Target, a DUF892 family protein from Micrococcaceae: MPHNTIDQMTLHRYLGEHLLGSESGLNHFKAAHHTWAGTAYADRFESLHRQVKDDQADLKRIMDRLGCRQRPLARLLAPVAKLAGHANPFNPLRMRKLAAAQVQLDVLTGLLNAKLRMWQTLLLMLPHDPRLDQALLQDLSHRAESQISQLKALSDETWPERFAPQEHENQEERRR

Starting design, a 79-residue minibinder: DDDDDFDAMAEFDGLILKINRLVEDLTDEQFDEVAELAEAEVAQILADNPNVNSLDEYKKLLDQVLEAFKRLVKEVAAQ

The two are predicted to dock like this:
Amino acid sequence: MPHNTIDQMTLHRYLGEHLLGSESGLNHFKAAHHTWAGTAYADRFESLHRQVKDDQADLKRIMDRLGCRQRPLARLLAPVAKLAGHANPFNPLRMRKLAAAQVQLDVLTGLLNAKLRMWQTLLLMLPHDPRLDQALLQDLSHRAESQISQLKALSDETWPERFAPQEHENQEERRR
Amino acid sequence: DDDDDFDAMAEFDGLILKINRLVEDLTDEQFDEVAELAEAEVAQILADNPNVNSLDEYKKLLDQVLEAFKRLVKEVAAQ
């Protein structure tokens, strides 16, 4: 069978690792949404969280079509996810003003780039597996590129709160 | 302390990876059983630790959760 030129065990493991990473990514985007709640940025972070959630749903559909075993990771991790909000270090106001917030945004950017690479890698497999949908994978790739650009804009707009609070205050005054 | 906030996030991500490794070789039935038992046990751990105010306290909390999963996986895998 020509469609068997791709090592199915390796492919399924690869996609399974990305599905696990997407759960961590969703938790981090949810945390970012809470961090920026009540600010002018809130809707943009909420939109990114929703978009990443939609992309995960598409990944699950792709994995189902490829015959990948999907464990209910959300059920296993649901009680553990509450730990993310349990500790003092996740205080939204404190998070916005720390170097850790910039690192969190950098990590999220890396996760989005890893997701983009996953879509691009699946696109390379198109001639070998008719279960793959070219239009969907191209759309997912464009959505990931857009999400990376949106997150970059958010990071670039908010950096003074973390590194230059006096510069941030001066910029606001000059706009008036 | 600002470094503690970043370290706490890293500890949480590490816990997720460790739990995934513990359940990696379980059958789907064993996985489902661990997930069900863990829900109650983790909820109790959180209820017993409502106020975590330091990285050291947070690490201990995460360690309790990890040890709970280790016990559950051993018990379920022994069936």

The site is largely helical, with a hydrophobic stretch from target Leu73 to Ala87, polar side chains such as His28, and a loop bearing Arg69 and Arg71. The binder meets it with three helices. Every structure here is a prediction, and every statement about binding is inferred from those predictions without measurement.

Each variant is compared with the template, the best design up to that point. Mutated residues belong to the binder, and the partners they touch belong to the target.

## Position 16

Problem: Ile16, in the first helix, rests against target Leu77 and Val80. What does I16M do?

Solution: The variant is a far better predicted binder and becomes the template. The pose shifts, and Met16 reaches Leu20, Leu73 and Ala74 while keeping Leu77. An unbranched, flexible side chain probably fits this hydrophobic patch more easily.

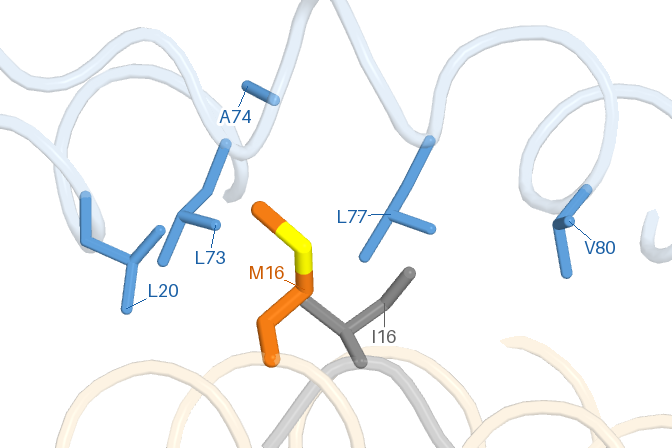
I16M near target Leu20, Leu73, Ala74 and Leu77, with the old side chain gray, the new one orange and target residues blue. In every panel, a dashed line is a polar contact in that particular model; the text follows the consensus of the predictions, so the two can differ.

## Positions 6, 17 and 61

Problem: Phe6 contacts target Val103 and Val107, Leu17 grazes Leu20, and Leu61 skims Val80 and Leu83. How does F6L+L17F+L61V fare?

Solution: It is a better predicted binder, and all three mutations are carried forward. Leu6 lies against Ala100 and Val103, Phe17 engages Leu20, and Val61 stays marginal. Fuller cover of Leu20 may help, but no mutation is tested alone.

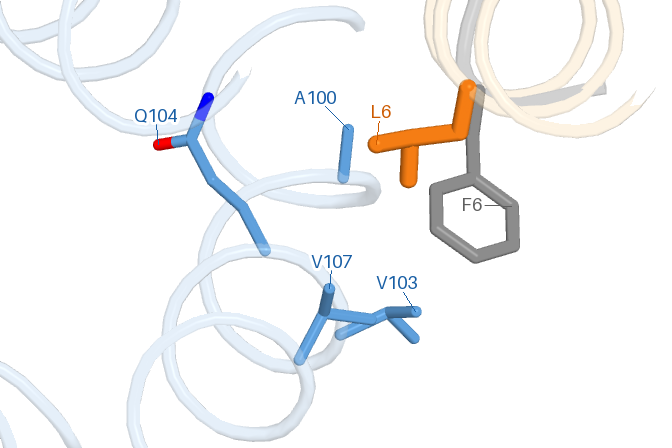
F6L beside target Ala100, Val103, Gln104 and Val107.

## Positions 20, 25 and 52

Problem: Asn20 touches target Leu20 and Leu73, Asp25 forms a salt bridge with Arg13, and Val52 meets Leu83. What follows from N20Y+D25G+V52Y?

Solution: The result is a far poorer predicted binder. Tyr20 keeps the same partners and Tyr52 adds His86, but Gly25 loses the salt bridge and the pose moves. The missing charge or the bulky rings could be responsible.

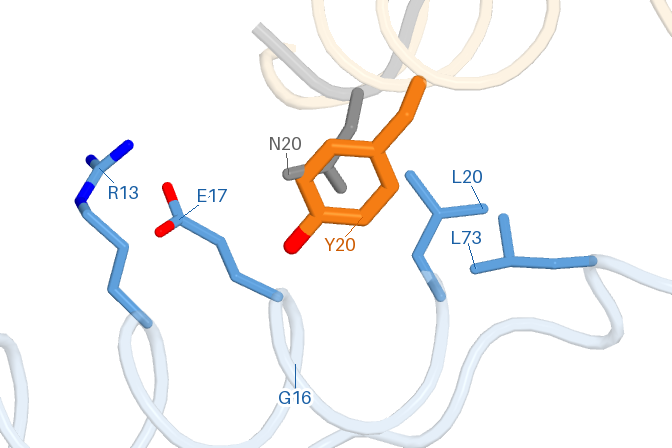
N20Y with target Arg13, Glu17, Leu20 and Leu73.

## Positions 5, 12 and 69

Problem: Asp5 hydrogen-bonds to target Asn88, Phe12 sits against Leu77, Val80 and Ala81, and Phe69 covers Leu76 and Leu77. Does D5E+F12W+F69Y help?

Solution: No, this is a far poorer predicted binder. In a shifted pose, Glu5 moves to Pro92, Trp12 touches Val80 and Ala84, and Tyr69 hydrogen-bonds to the Leu76 backbone. Both enlarged rings leave Leu77, perhaps because they fit this surface badly.

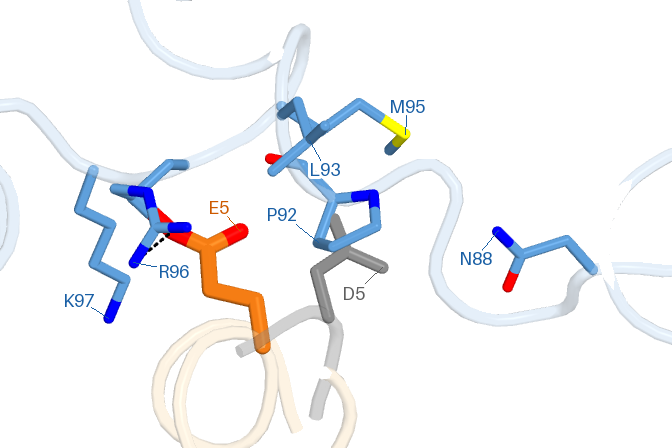
D5E near target Asn88 and Pro92.

## Positions 13, 24 and 35

Problem: Asp13 hydrogen-bonds to target Ser24 and His28, Glu24 lies near the like-charged Glu17, and Ala35 brushes Leu76. What about D13F+E24N+A35I?

Solution: The variant is a poorer predicted binder. Phe13 lies along Glu23, Ser24 and Asn27, Asn24 touches Arg13, and Ile35 meets Leu76. Losing the aspartate's hydrogen bonds plausibly outweighs the added packing and the relief of repulsion.

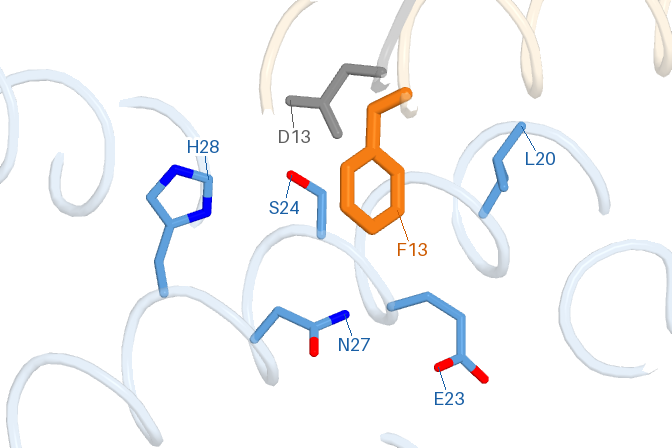
D13F among target Glu23, Ser24, Asn27 and His28.

## Position 2

Problem: Asp2, near the start of the chain, leans on target Lys97. What is the effect of D2G?

Solution: Predicted binding is essentially unchanged, so the template stays. Gly2 only skims Arg96 and Ala100, suggesting that the Lys97 contact contributes little.

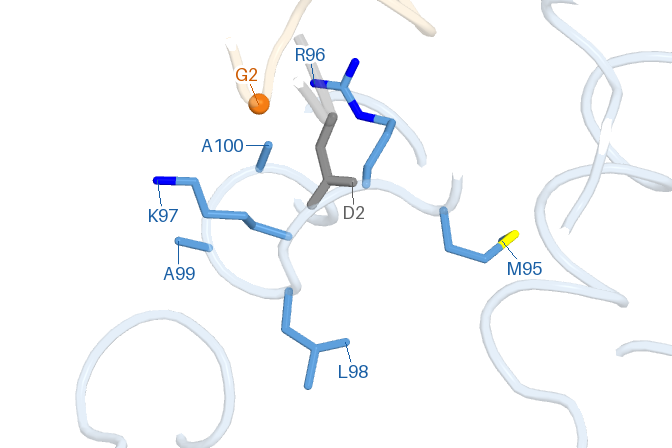
D2G near target Arg96, Lys97 and Ala100.

## Positions 14, 31 and 54

Problem: Gly14 has no stable partner, Phe31 nestles against target Arg71, Pro72 and Leu73, and Ser54 grazes His86 and Ala87. How does G14E+F31W+S54T compare?

Solution: It is a comparable predicted binder and is not adopted. Trp31 retains Arg71 and Leu73, while Glu14 and Thr54 hardly engage the target. There seems to be room for a larger ring at position 31, without evident benefit.

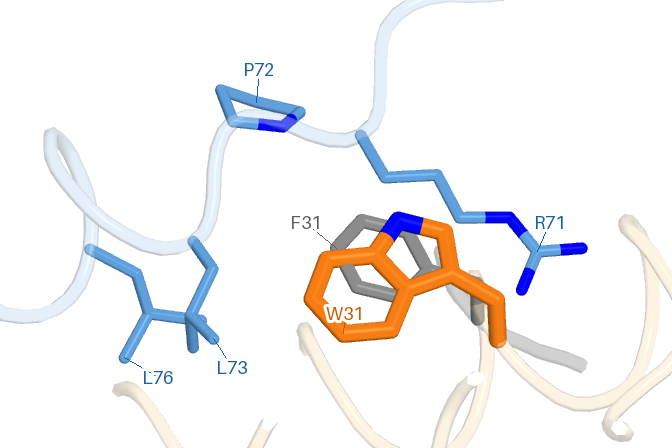
F31W beside target Arg71, Pro72 and Leu73.

## Position 13

Problem: The template's Asp13 hydrogen-bonds to target Ser24 and His28. Can D13N, which keeps the size but removes the charge, do the same job?

Solution: This mutation alone gives a poorer predicted binder. Asn13 keeps the bond to Ser24 but loses His28. A carboxylate accepts hydrogen bonds through both oxygens, which probably suits this pair better than an amide does.

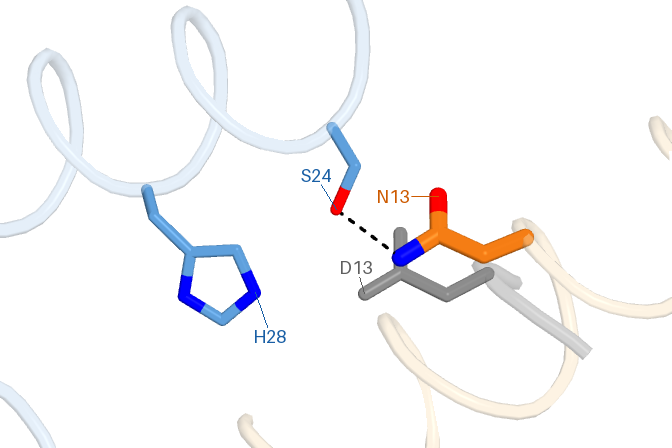
D13N with target Ser24 and His28.

## Positions 16, 53 and 58

Problem: Met16 now contacts target Leu20 and Ser24, and Asn53 skims His86, Ala87 and Pro89. Tyr58 hydrogen-bonds to the Val80 backbone and covers Leu83, Ala84 and Ala87. What does M16K+N53V+Y58M bring?

Solution: It yields a poorer predicted binder. Lys16 lies between Leu20 and Leu77, Val53 grazes Ala87, and Met58 keeps only Ala84. A charge among leucines and the loss of the tyrosine's hydrogen bond are both plausible costs.

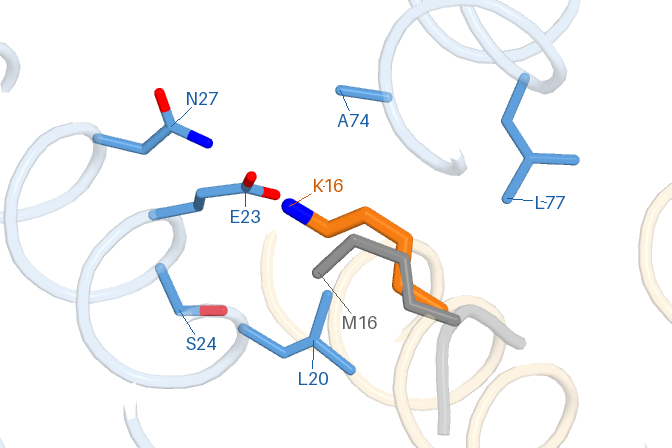
M16K near target Leu20, Ser24 and Leu77.

## Positions 8, 12 and 28

Problem: Ala8 touches target Ala84, Phe12 covers Leu77, Val80 and Ala81, and Asp28 forms salt bridges with Arg69 and Arg71. What happens with A8F+F12I+D28N?

Solution: A far poorer predicted binder emerges, in an altered pose. Phe8 reaches Ala87 and Phe90, Ile12 touches Val80 and Ala84, and Asn28 is left with a hydrogen bond to Arg69. Losing the salt bridges and the ring at position 12 may both matter.

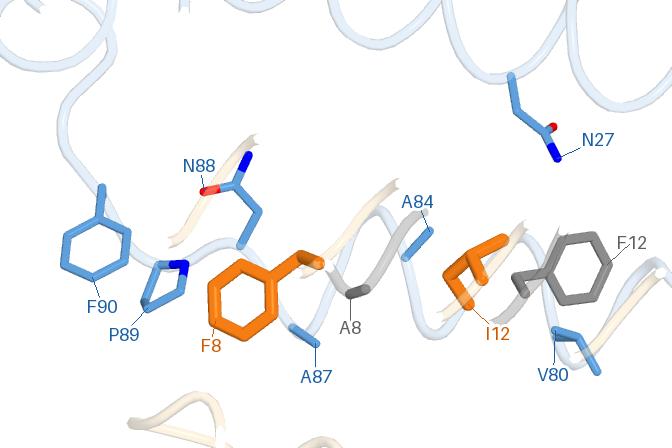
F12I and A8F near target Val80, Ala84, Ala87 and Phe90.

## Positions 2, 12 and 26

Problem: Asp2 touches target Lys97, Phe12 meets Leu77, Val80 and Ala81, and Leu26 makes a backbone hydrogen bond with Arg71. How does D2F+F12H+L26I turn out?

Solution: It is about as good a predicted binder as the template, which is retained. Phe2 finds Ala100, His12 holds Val80 and Ala81, and Ile26 preserves the backbone bond. Histidine's flat, modest ring may be an adequate stand-in for phenylalanine.

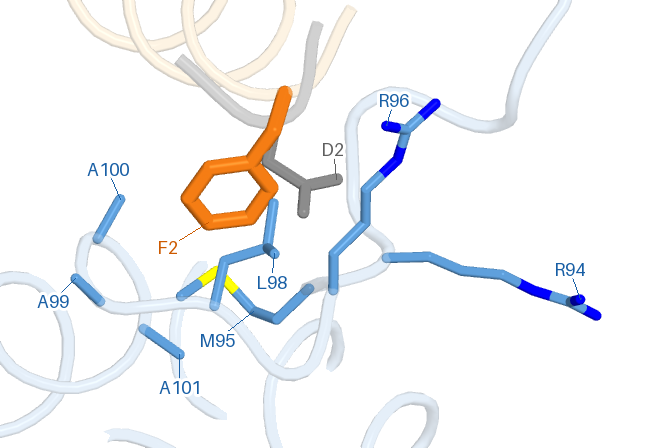
D2F near target Arg96, Leu98 and Ala100.

## Positions 1, 5 and 19

Problem: Asp1 brushes target Asn88, Asp5 hydrogen-bonds to it, and Ile19 rests on Leu73 and Leu77. Where does D1S+D5G+I19V lead?

Solution: The variant is a better predicted binder and becomes the template. Ser1 has no lasting partner, Gly5 and Val19 touch the target only lightly, and binder Val23 gains target Leu73. With all three mutated positions losing contact, the contacts do not readily explain the gain.

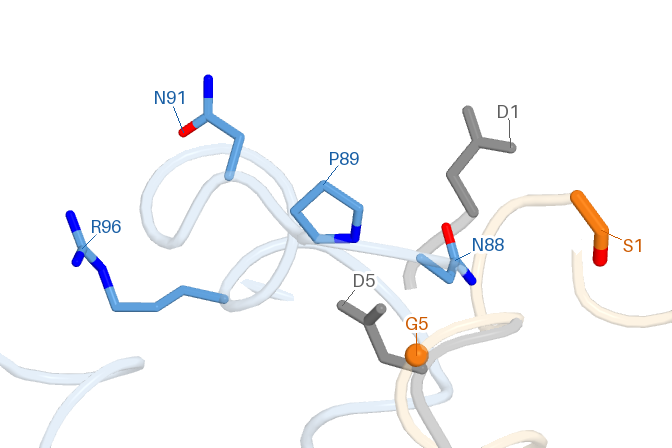
D5G and D1S near target Asn88 and Pro89.

## Positions 9, 42 and 65

Problem: Met9 lies against target Asn27, His28 and Ala31, Val42 grazes Val80, and Val65 skims Leu77 and Val80. What does M9H+V42I+V65T change?

Solution: This one is a poorer predicted binder. His9 swaps its partners for Ala84, Ile42 reaches Leu76, and Thr65 remains peripheral. Histidine may be too rigid to replace methionine, though the more polar Thr65 could also contribute.

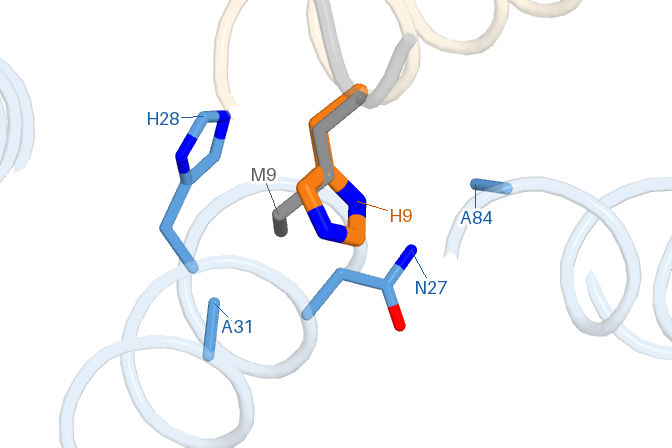
M9H with target Asn27, His28, Ala31 and Ala84.

## Positions 9, 12 and 65

Problem: Met9 and Val65 have the partners just described, and Phe12 spans target Leu77, Val80 and Ala81. How does M9H+F12I+V65T perform?

Solution: It is a far poorer predicted binder. His9 touches Asn27 and Ala84, Thr65 stays peripheral, and Ile12 keeps only Ala81. The previous variant shares M9H+V65T and suffers less, hinting that isoleucine covers this patch less well than a ring.

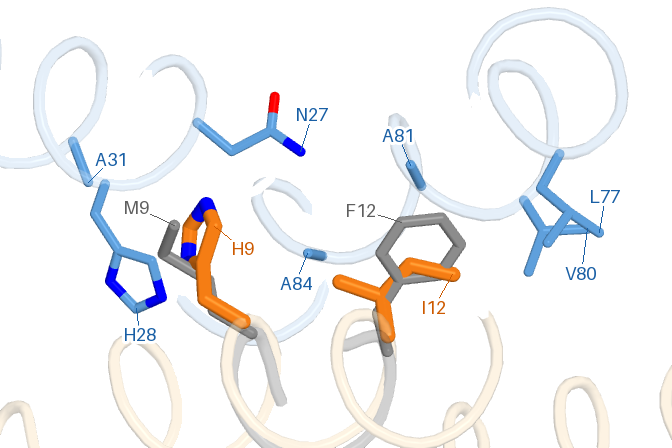
M9H and F12I near target Asn27, His28, Leu77, Val80 and Ala81.

## Position 53

Problem: Asn53, in a loop, has only glancing contact with target His86 and Ala87. Does N53T matter?

Solution: The variant is a similar predicted binder and is not kept. Thr53 skims the same residues, so this edge position probably contributes little.

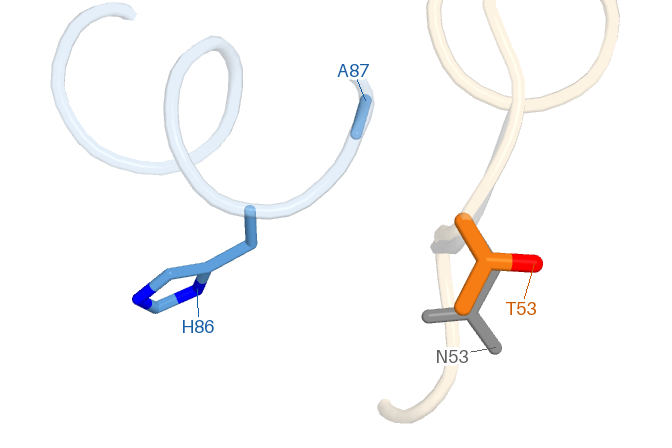
N53T beside target His86 and Ala87.

## Position 42

Problem: Val42, in the second helix, lightly touches target Val80. What does V42I do alone?

Solution: Predicted binding holds level, and the template stands. Ile42 gains Leu76, but binder Val23 and Phe31 lose target Leu73, so the changes may cancel. This also points to M9H or V65T as the cost in M9H+V42I+V65T.

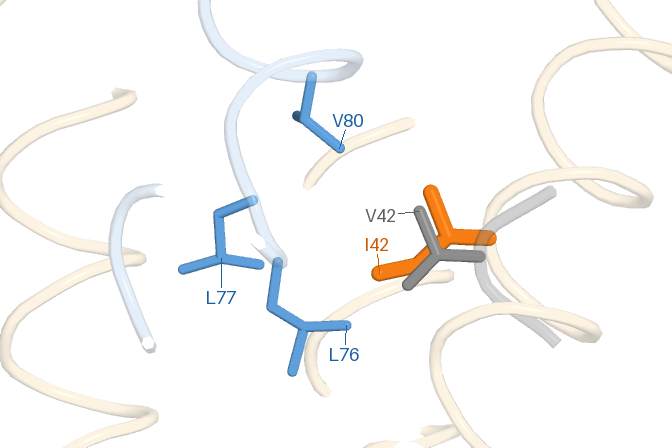
V42I near target Leu76, Leu77 and Val80.

## The design and its target

The best design carries D1S+D5G+F6L+I16M+L17F+I19V+L61V. It is a far better predicted binder than the start, with a confidently modelled interface.

Final sequence: SDDDGLDAMAEFDGLMFKVNRLVEDLTDEQFDEVAELAEAEVAQILADNPNVNSLDEYKKVLDQVLEAFKRLVKEVAAQ

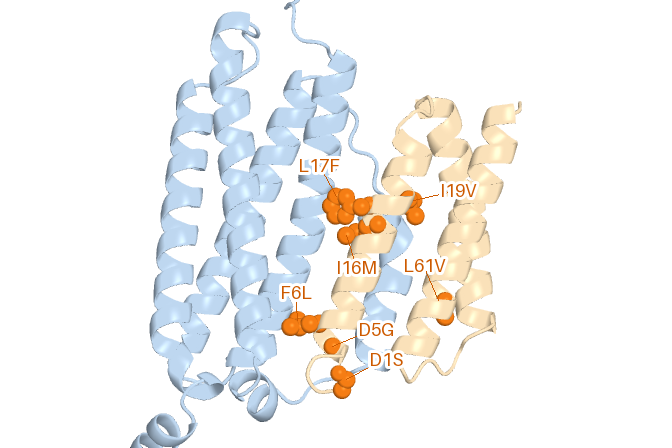
The final complex, with the target pale blue, the binder pale orange and side chains that differ from the start as orange spheres.

The predictions favor a hydrophobic center with polar anchors around it. The clearest preferences, each tested alone, are methionine over isoleucine at binder position 16, by target Leu20, and aspartate over asparagine at 13, facing target Ser24 and His28.

Combined mutations give weaker evidence. They favor a moderate-sized ring at 12 against target Val80 and Ala81, methionine at 9 by His28, phenylalanine at 17 on Leu20, and tyrosine at 58 bonded to the Val80 backbone. They also support acids at 25 and 28, opposite target Arg13 and Arg71. Binder positions 2, 42 and 53 tolerate the single mutations tried.

The changes to avoid, on these predictions, are removing the acids at 13, 25 or 28, putting lysine at 16 or histidine at 9, and placing isoleucine or tryptophan at 12.